# Recognition of a NUDIX domain by a minibinder

The target is a NUDIX domain-containing protein from Xanthomonadaceae, possibly one domain of a longer chain.

Target sequence: MHERVAAHLAAMVPIENERGARLLSIKEIDETAAEVLPVAFSLVIGRHSSGYLLVRNTRRGIWELPGGFIDAGESARQCATRELKEESGQHVANLRWRAALEIEVECGSTARTVYGALYCTDIDTPSNFSGNSEIGAIGFWPESELPVEVSAIDKALLSYYA

Starting binder, 70 residues: MKSKKEQIIELFKDFMAKFLALGFEPPPPDFVEAYKKAEKMSEEELIKVSKKFGKKYKLFKKKLEKILNQ

The predicted pose of the binder on its target:
């Protein structure tokens, strides 16, 4: 299973999203080993029996994994917990580290690497979420029935870890 | 080996890359303008402009202060 899925994702990278950012690799190193990387953001794959948690960004009108920038003085795990709550209303005690993400971004004539932290969690009893100014809706989607407008990088991460 | 100006330019590049990577927050137009002009500014001018963004962004402020207090 793991080797087959890893070979499939390797054939898929680099994956470019709608803003031109490219997922170059998924680094399956442990969380402690990832501390040497300048991780800038966290993402969460939330699993429920009905499917995977996605949130709808009101500004961009797309579905994406919950996540966001790591605040000053905040760990990647604390960021993942905070963003999951803020963007979806979900409170979990069982965030599991999954991988470090390597994203390449072209800034003018130079390319820069942005690293991310990927966490997974089980959401057994989802909390209600009425939205906020940033997120207009949440949903649990089977991997085979994702909504039409899903971020390309997030879709690939779900495909790899679904 | 990097001057304060060079380090501040790197800070702008790092923040621009963060804005562009997954789109969690769009870069404000005044940030984009400062980013584009940073290499043409004197070190003194760049420090002044950068403090404006330190007021907006806690992480930018923290990193800027580290550069300035070397």
């Amino acid at each position: 299973m793991h080797e087959r899925v890893a070979a499939h994702l390797a054939a898929m990278v680099p994956i470019e999203n709608e803003r031109g950012a490219r997922l170059l690799s998924i680094k399956e190193i442990d969380e402690t080993a990832a501390e040497v990387l300048p991780v800038a953001f966290s993402l969460v794959i939330g699993r429920h029996s009905s499917g995977y948690l996605l949130v709808r960004n009101t500004r961009r009108g797309i579905w994406e994994l919950p996540g966001g920038f790591i605040d000053a003085g905040e760990s990647a795990r604390q960021c993942a917990t905070r963003e999951l709550k803020e963007e979806s209303g979900q409170h979990v005690a069982n965030l599991r580290w999954r991988a470090a993400l390597e994203i390449e971004v072209e800034c003018g004539s130079t390319a820069r690497t942005v690293y991310g932290a990927l966490y997974c969690t089980d959401i057994d009893t989802p909390s209600n979420f009425s939205g906020n100014s940033e997120i207009g809706a949440i949903g649990f989607w089977p991997e085979s029935e994702l909504p039409v407008e899903v971020s390309a990088i997030d879709k690939a991460l779900l495909s790899y870890y679904a | 080996m990097k001057s304060k100006k060079e380090q501040i330019i790197e800070l702008f590049k790092d923040f621009m890359a963060k804005f562009l990577a997954l789109g969690f927050e769009p870069p404000p137009p005044d940030f984009v303008e400062a980013y584009k002009k940073a290499e043409k500014m004197s070190e003194e001018e760049l420090i002044k402009v950068s403090k404006k963004f330190g007021k907006k962004y806690k992480l930018f402020k923290k990193k800027l202060e580290k550069i300035l207090n070397q």

The site spans several strands and their adjoining loops. It combines hydrophobic target residues (F41, L43, F69, V105, V114) with target arginines (R19, R59, R60, R112), and the binder meets it mainly through its first helix and the following loop. Every structure and effect described here is computed, and none rests on a binding measurement. Each design mutates the parent, the best binder up to that point.

## A21H

Binder A21, in the first helix, packs against target V114 and makes a backbone hydrogen bond to target N17. Scoring A21H suggests poorer binding. No reliable pose emerges, perhaps because this arrangement leaves little room for a rigid ring. The parent stays.

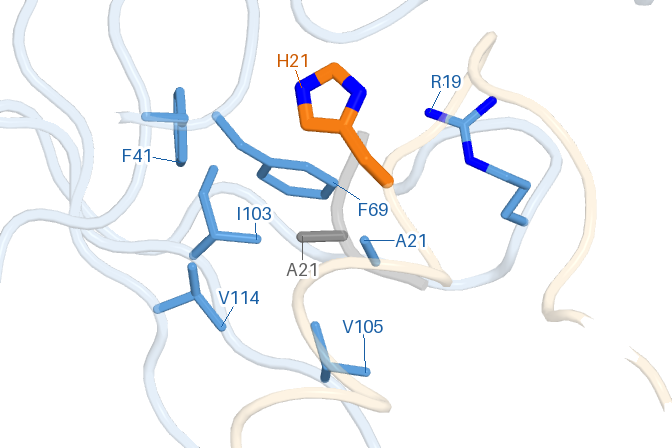
A21H overlaid on the parent's pose near target F41, V105 and V114, with the old side chain gray, the new one orange and target residues blue. Throughout, dashed lines are the polar contacts of just the one model drawn; some don't hold up in repeat predictions, and the text doesn't count them.

## K13W, A21I and P26Y

Binder K13 lies against the like-charged target R112, A21 against target V114, and loop residue P26 against target R59. Where K13W, A21I and P26Y are made, predicted affinity slips. The complex cannot be modelled with confidence, and no single mutation can be blamed. None is kept.

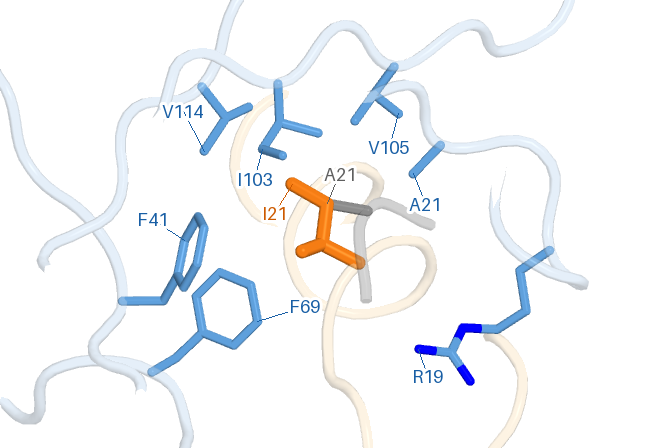
A21I with target F41, I103, V105 and V114.

## F19R, L20R and L59Q

Binder F19 grazes target F69, L20 rests on target V105, and L59, in the fourth helix, meets target A72. With F19R, L20R and L59Q, predicted binding goes down. The pose is uncertain, plausibly because three hydrophobic side chains turn polar at once. The parent stands.

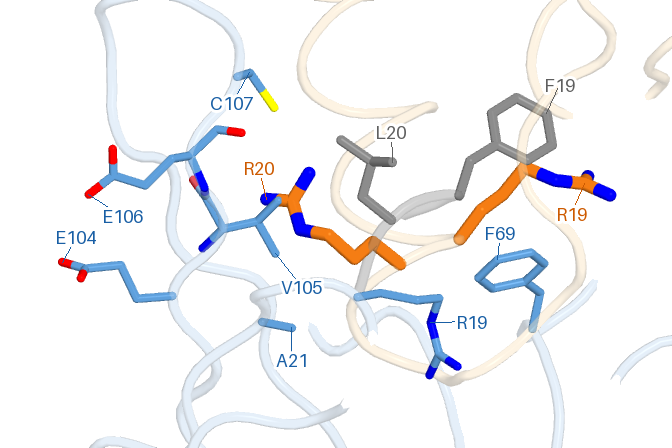
L20R and F19R overlaid on the parent's pose near target R19, F69 and V105.

## E10Q, L20V and A21L

In the first helix, binder E10 forms a salt bridge with target R112, while L20 and A21 contact target V105 and V114. The predicted effect of E10Q, L20V and A21L is negative. Without a dependable pose, the lost charge cannot be separated from the altered packing. All three are dropped.

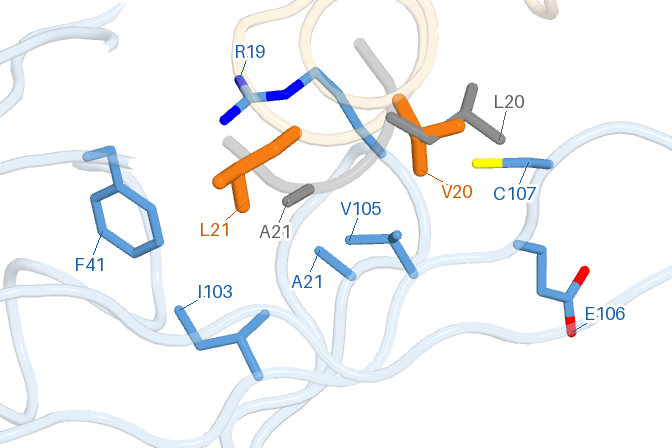
A21L and L20V with target F41, I103 and V105.

## L22E

Binder L22, at the end of the first helix, packs against target F41 and L43. Scoring L22E suggests essentially unchanged binding. The glutamate keeps F41, loses L43 and gains a backbone hydrogen bond to target R19, but sits near the like-charged target D154. Gains and losses may cancel, and leucine stays.

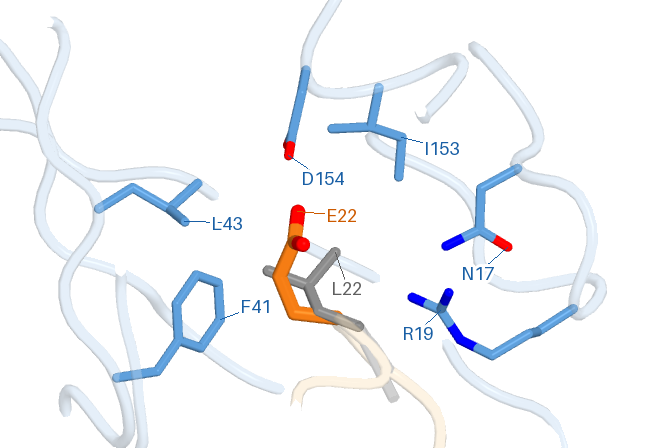
L22E with target R19, F41, L43 and D154.

## E10R, F19N and G23A

Binder E10 pairs with target R112, F19 brushes target F69, and the backbone of loop residue G23 hydrogen-bonds to target R60. Where E10R, F19N and G23A are made, modelled affinity falls. No convincing pose results. Charge repulsion, the missing ring or a less flexible turn could each contribute, and the parent is retained.

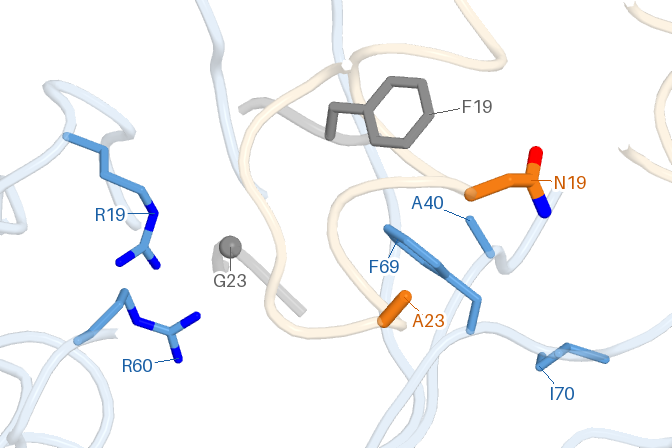
G23A and F19N overlaid on the parent's pose near target R19, R60 and F69.

## P26E

Binder P26 rests against target R59. If you make P26E, predicted binding goes up. The glutamate keeps that packing and forms salt bridges with target R19 and R59, while the backbones of binder F19 and L20 gain hydrogen bonds to R19. An acid suits these arginines, though removing proline may also let the loop settle. This design becomes the parent.

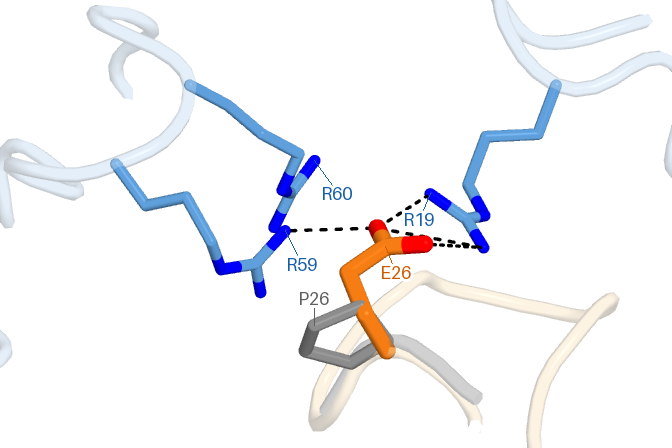
P26E with target R19, R59 and R60.

## F19M

Binder F19 now packs on target F69, besides its backbone bond to target R19. The computed effect of F19M is negative. Methionine scarcely reaches F69 and the bond disappears, suggesting that the ring helps hold this particular pose. Phenylalanine stays.

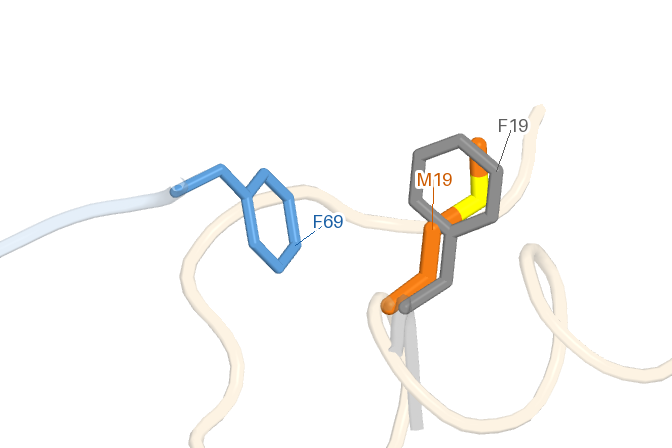
F19M with target F69.

## F19D, K58F and L59V

Binder F19 contacts target R19 and F69. In the fourth helix, K58 skims target A72 and L59 packs against it. Scoring F19D, K58F and L59V suggests much poorer binding. No trustworthy pose is found. A carboxylate is probably a poor neighbor for F69, but its share of the loss is unknown. The set is discarded.

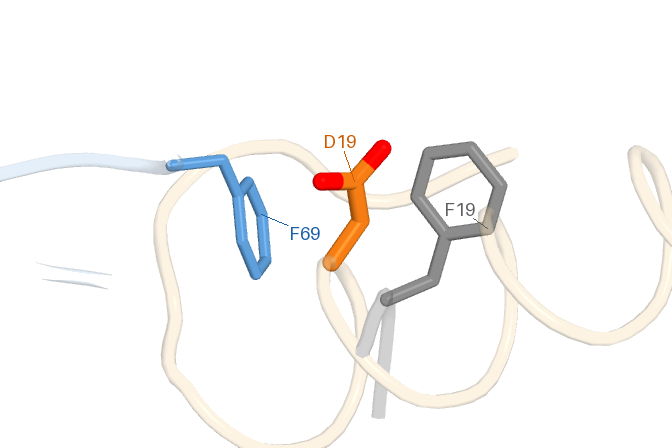
F19D with target F69.

## F12Y, K18I and F19Y

In the first helix, binder F12 has no lasting target contact, K18 lies on target A40 and F69, and F19 touches target R19 and F69. Where F12Y, K18I and F19Y are made, predicted affinity climbs sharply.

The pose shifts. Binder I18 packs on target F69 and V114, Y19 keeps F69 without the R19 bond, and Y12 still has no steady partner. Binder K13 and A17 leave target R112, D14 packs against it, and A17 and A21 meet target C107 and A21, respectively. Replacing a charge with a branched hydrocarbon plausibly suits this nonpolar surface, although the gain belongs to the three mutations together. All pass into the new parent.

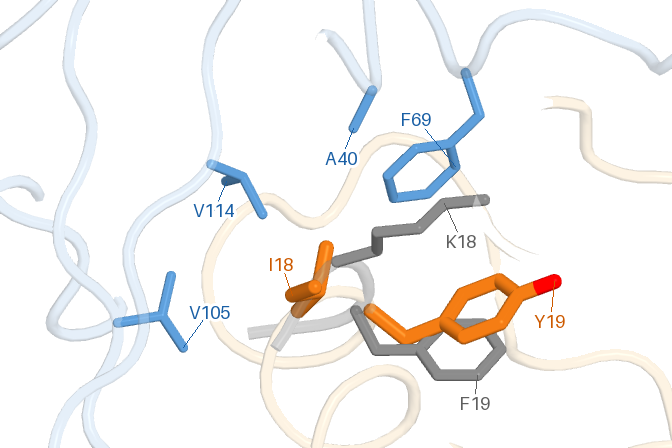
K18I and F19Y with target A40, F69, V105 and V114.

## A21R

Binder A21 now packs on target A21 and V105, with its backbone still bonded to target N17. With A21R, predicted binding stays about the same. Arginine preserves these contacts and adds target G20. Its flexibility or the shifted pose may explain why it fits where histidine fared poorly. Alanine is kept.

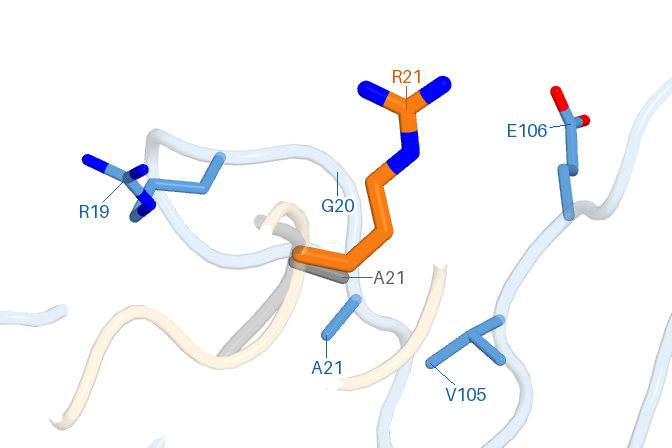
A21R with target G20, A21 and V105.

## E25F, Y57M and K58W

Binder loop residues E25 and Y57 both pack on target F69, with E25 near the like-charged target E134. Binder K58 packs on target I70, shares a backbone hydrogen bond with it, and also bonds to the backbone of target E74. The predicted effect of E25F, Y57M and K58W is strongly negative.

Binder F25 trades F69 for E134, M57 keeps F69, and W58 holds I70 and adds target P38 and V39 but loses E74. Binder K56 loses its backbone bond to target A72, and L59 leaves P38. Extra packing, including binder D14 on target C107 and I18 on target V105, apparently cannot repay these losses. The parent remains.

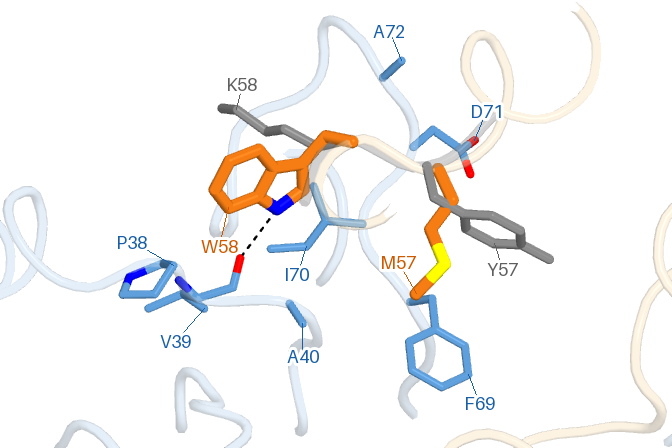
K58W and Y57M with target P38, V39, F69 and I70.

## E10D, E25L and E26W

Binder E10 and E26 form salt bridges with target R112 and R59, respectively, and E25 lies on target F69. Scoring E10D, E25L and E26W suggests far weaker binding. The pose is too uncertain for contacts to explain the loss, and none is adopted.

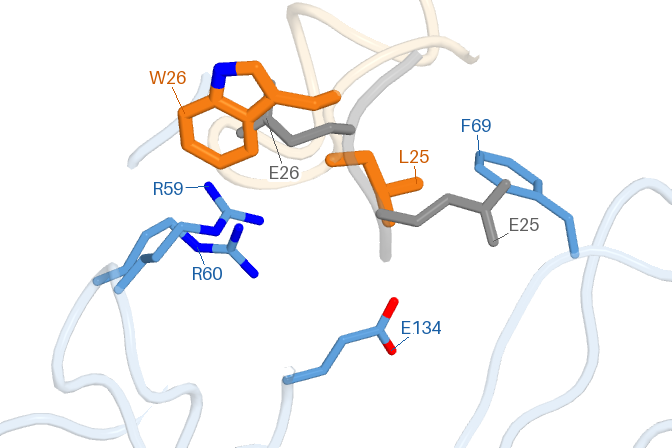
E26W and E25L overlaid on the parent's pose near target R59, F69 and E134.

## E26M

Binder E26 both packs against target R59 and pairs with its charge. Where E26M is made, predicted affinity is roughly preserved. Methionine keeps only the packing, so a flexible chain alongside the arginine seems sufficient in this pose. Glutamate stays.

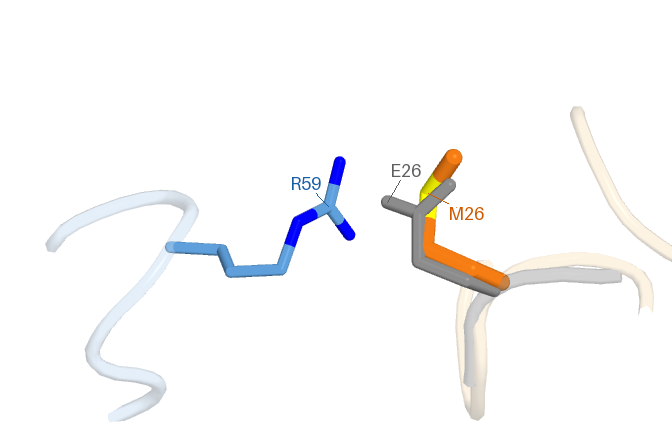
E26M with target R59.

## Y19M

Binder Y19 packs on target F69. If you make Y19M, predicted binding rises. Methionine holds F69, and neighboring binder I18 gains target V105. The same residue fared worse before the pose shifted, so its pliable chain probably helps only in the new surroundings. This design becomes the parent.

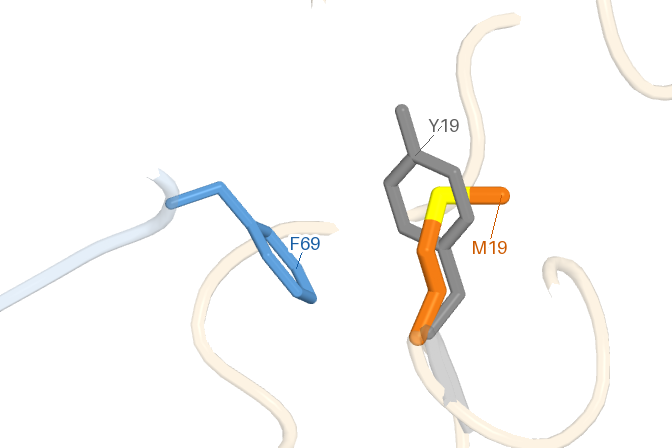
Y19M with target F69.

## L59W

Binder L59 packs on target P38 and A40. The computed effect of L59W is about neutral. Tryptophan keeps both partners. Binder E10 gains a salt bridge to target R112 and F15 meets target F69, but Y57 leaves F69, so the changes may offset one another. Leucine is retained.

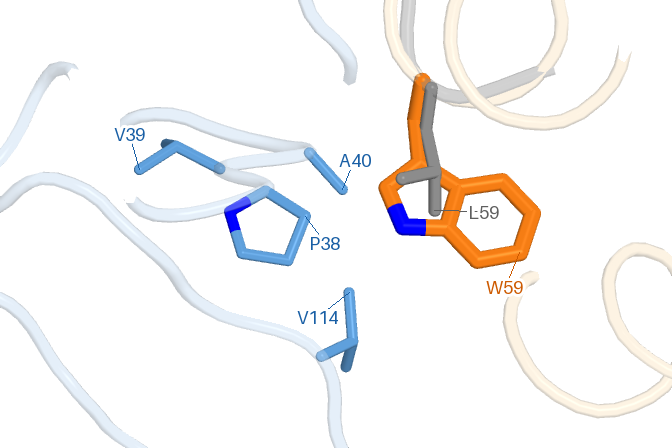
L59W with target P38, V39, A40 and V114.

## The resulting binder

The best design is the one produced by Y19M. Relative to the start it carries F12Y, K18I, F19M and P26E, and it is predicted to bind far better, with a confidently modelled interface.

Final sequence: MKSKKEQIIELYKDFMAIMLALGFEEPPPDFVEAYKKAEKMSEEELIKVSKKFGKKYKLFKKKLEKILNQ

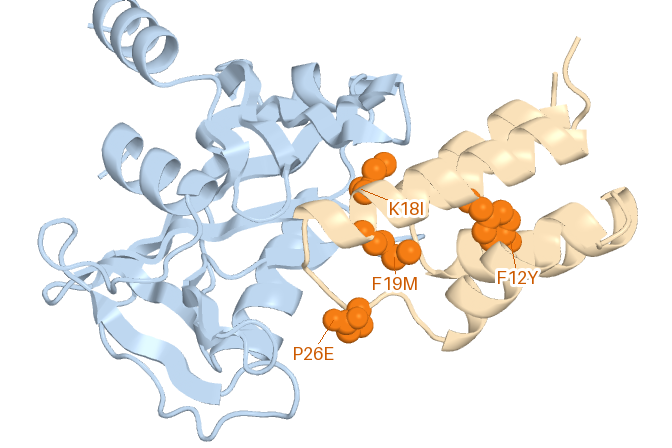
The whole final complex, with the target pale blue, the binder pale orange and side chains that differ from the start as orange spheres.

## What this target wants

The predictions favor hydrophobic cover around target F69. Binder I18 links it to target V105, M19 packs against it, and L22 and F24 link it to target F41, with F24 also reaching target L43, G67 and G68. Position 19 does best with a nonpolar side chain whose shape matches the pose. Binder E25 and Y57 add further contact with F69.

Polar contacts surround this core. Binder D14 supplies an acid for target R112, while position 26 favors glutamate or methionine against target R59. The backbones of binder L20, A21 and G23 bond to target R19, N17 and R60, and those of K56 and K58 to target A72 and I70. Positions 21, 22 and 59 accept arginine, glutamate and tryptophan, respectively, without predicted gain.

The predictions argue against histidine at binder position 21 in the starting pose. They also disfavor combinations that put R, N or D at 19, or that replace E25 or K58 with large hydrophobic residues, although those mutations were never tested alone.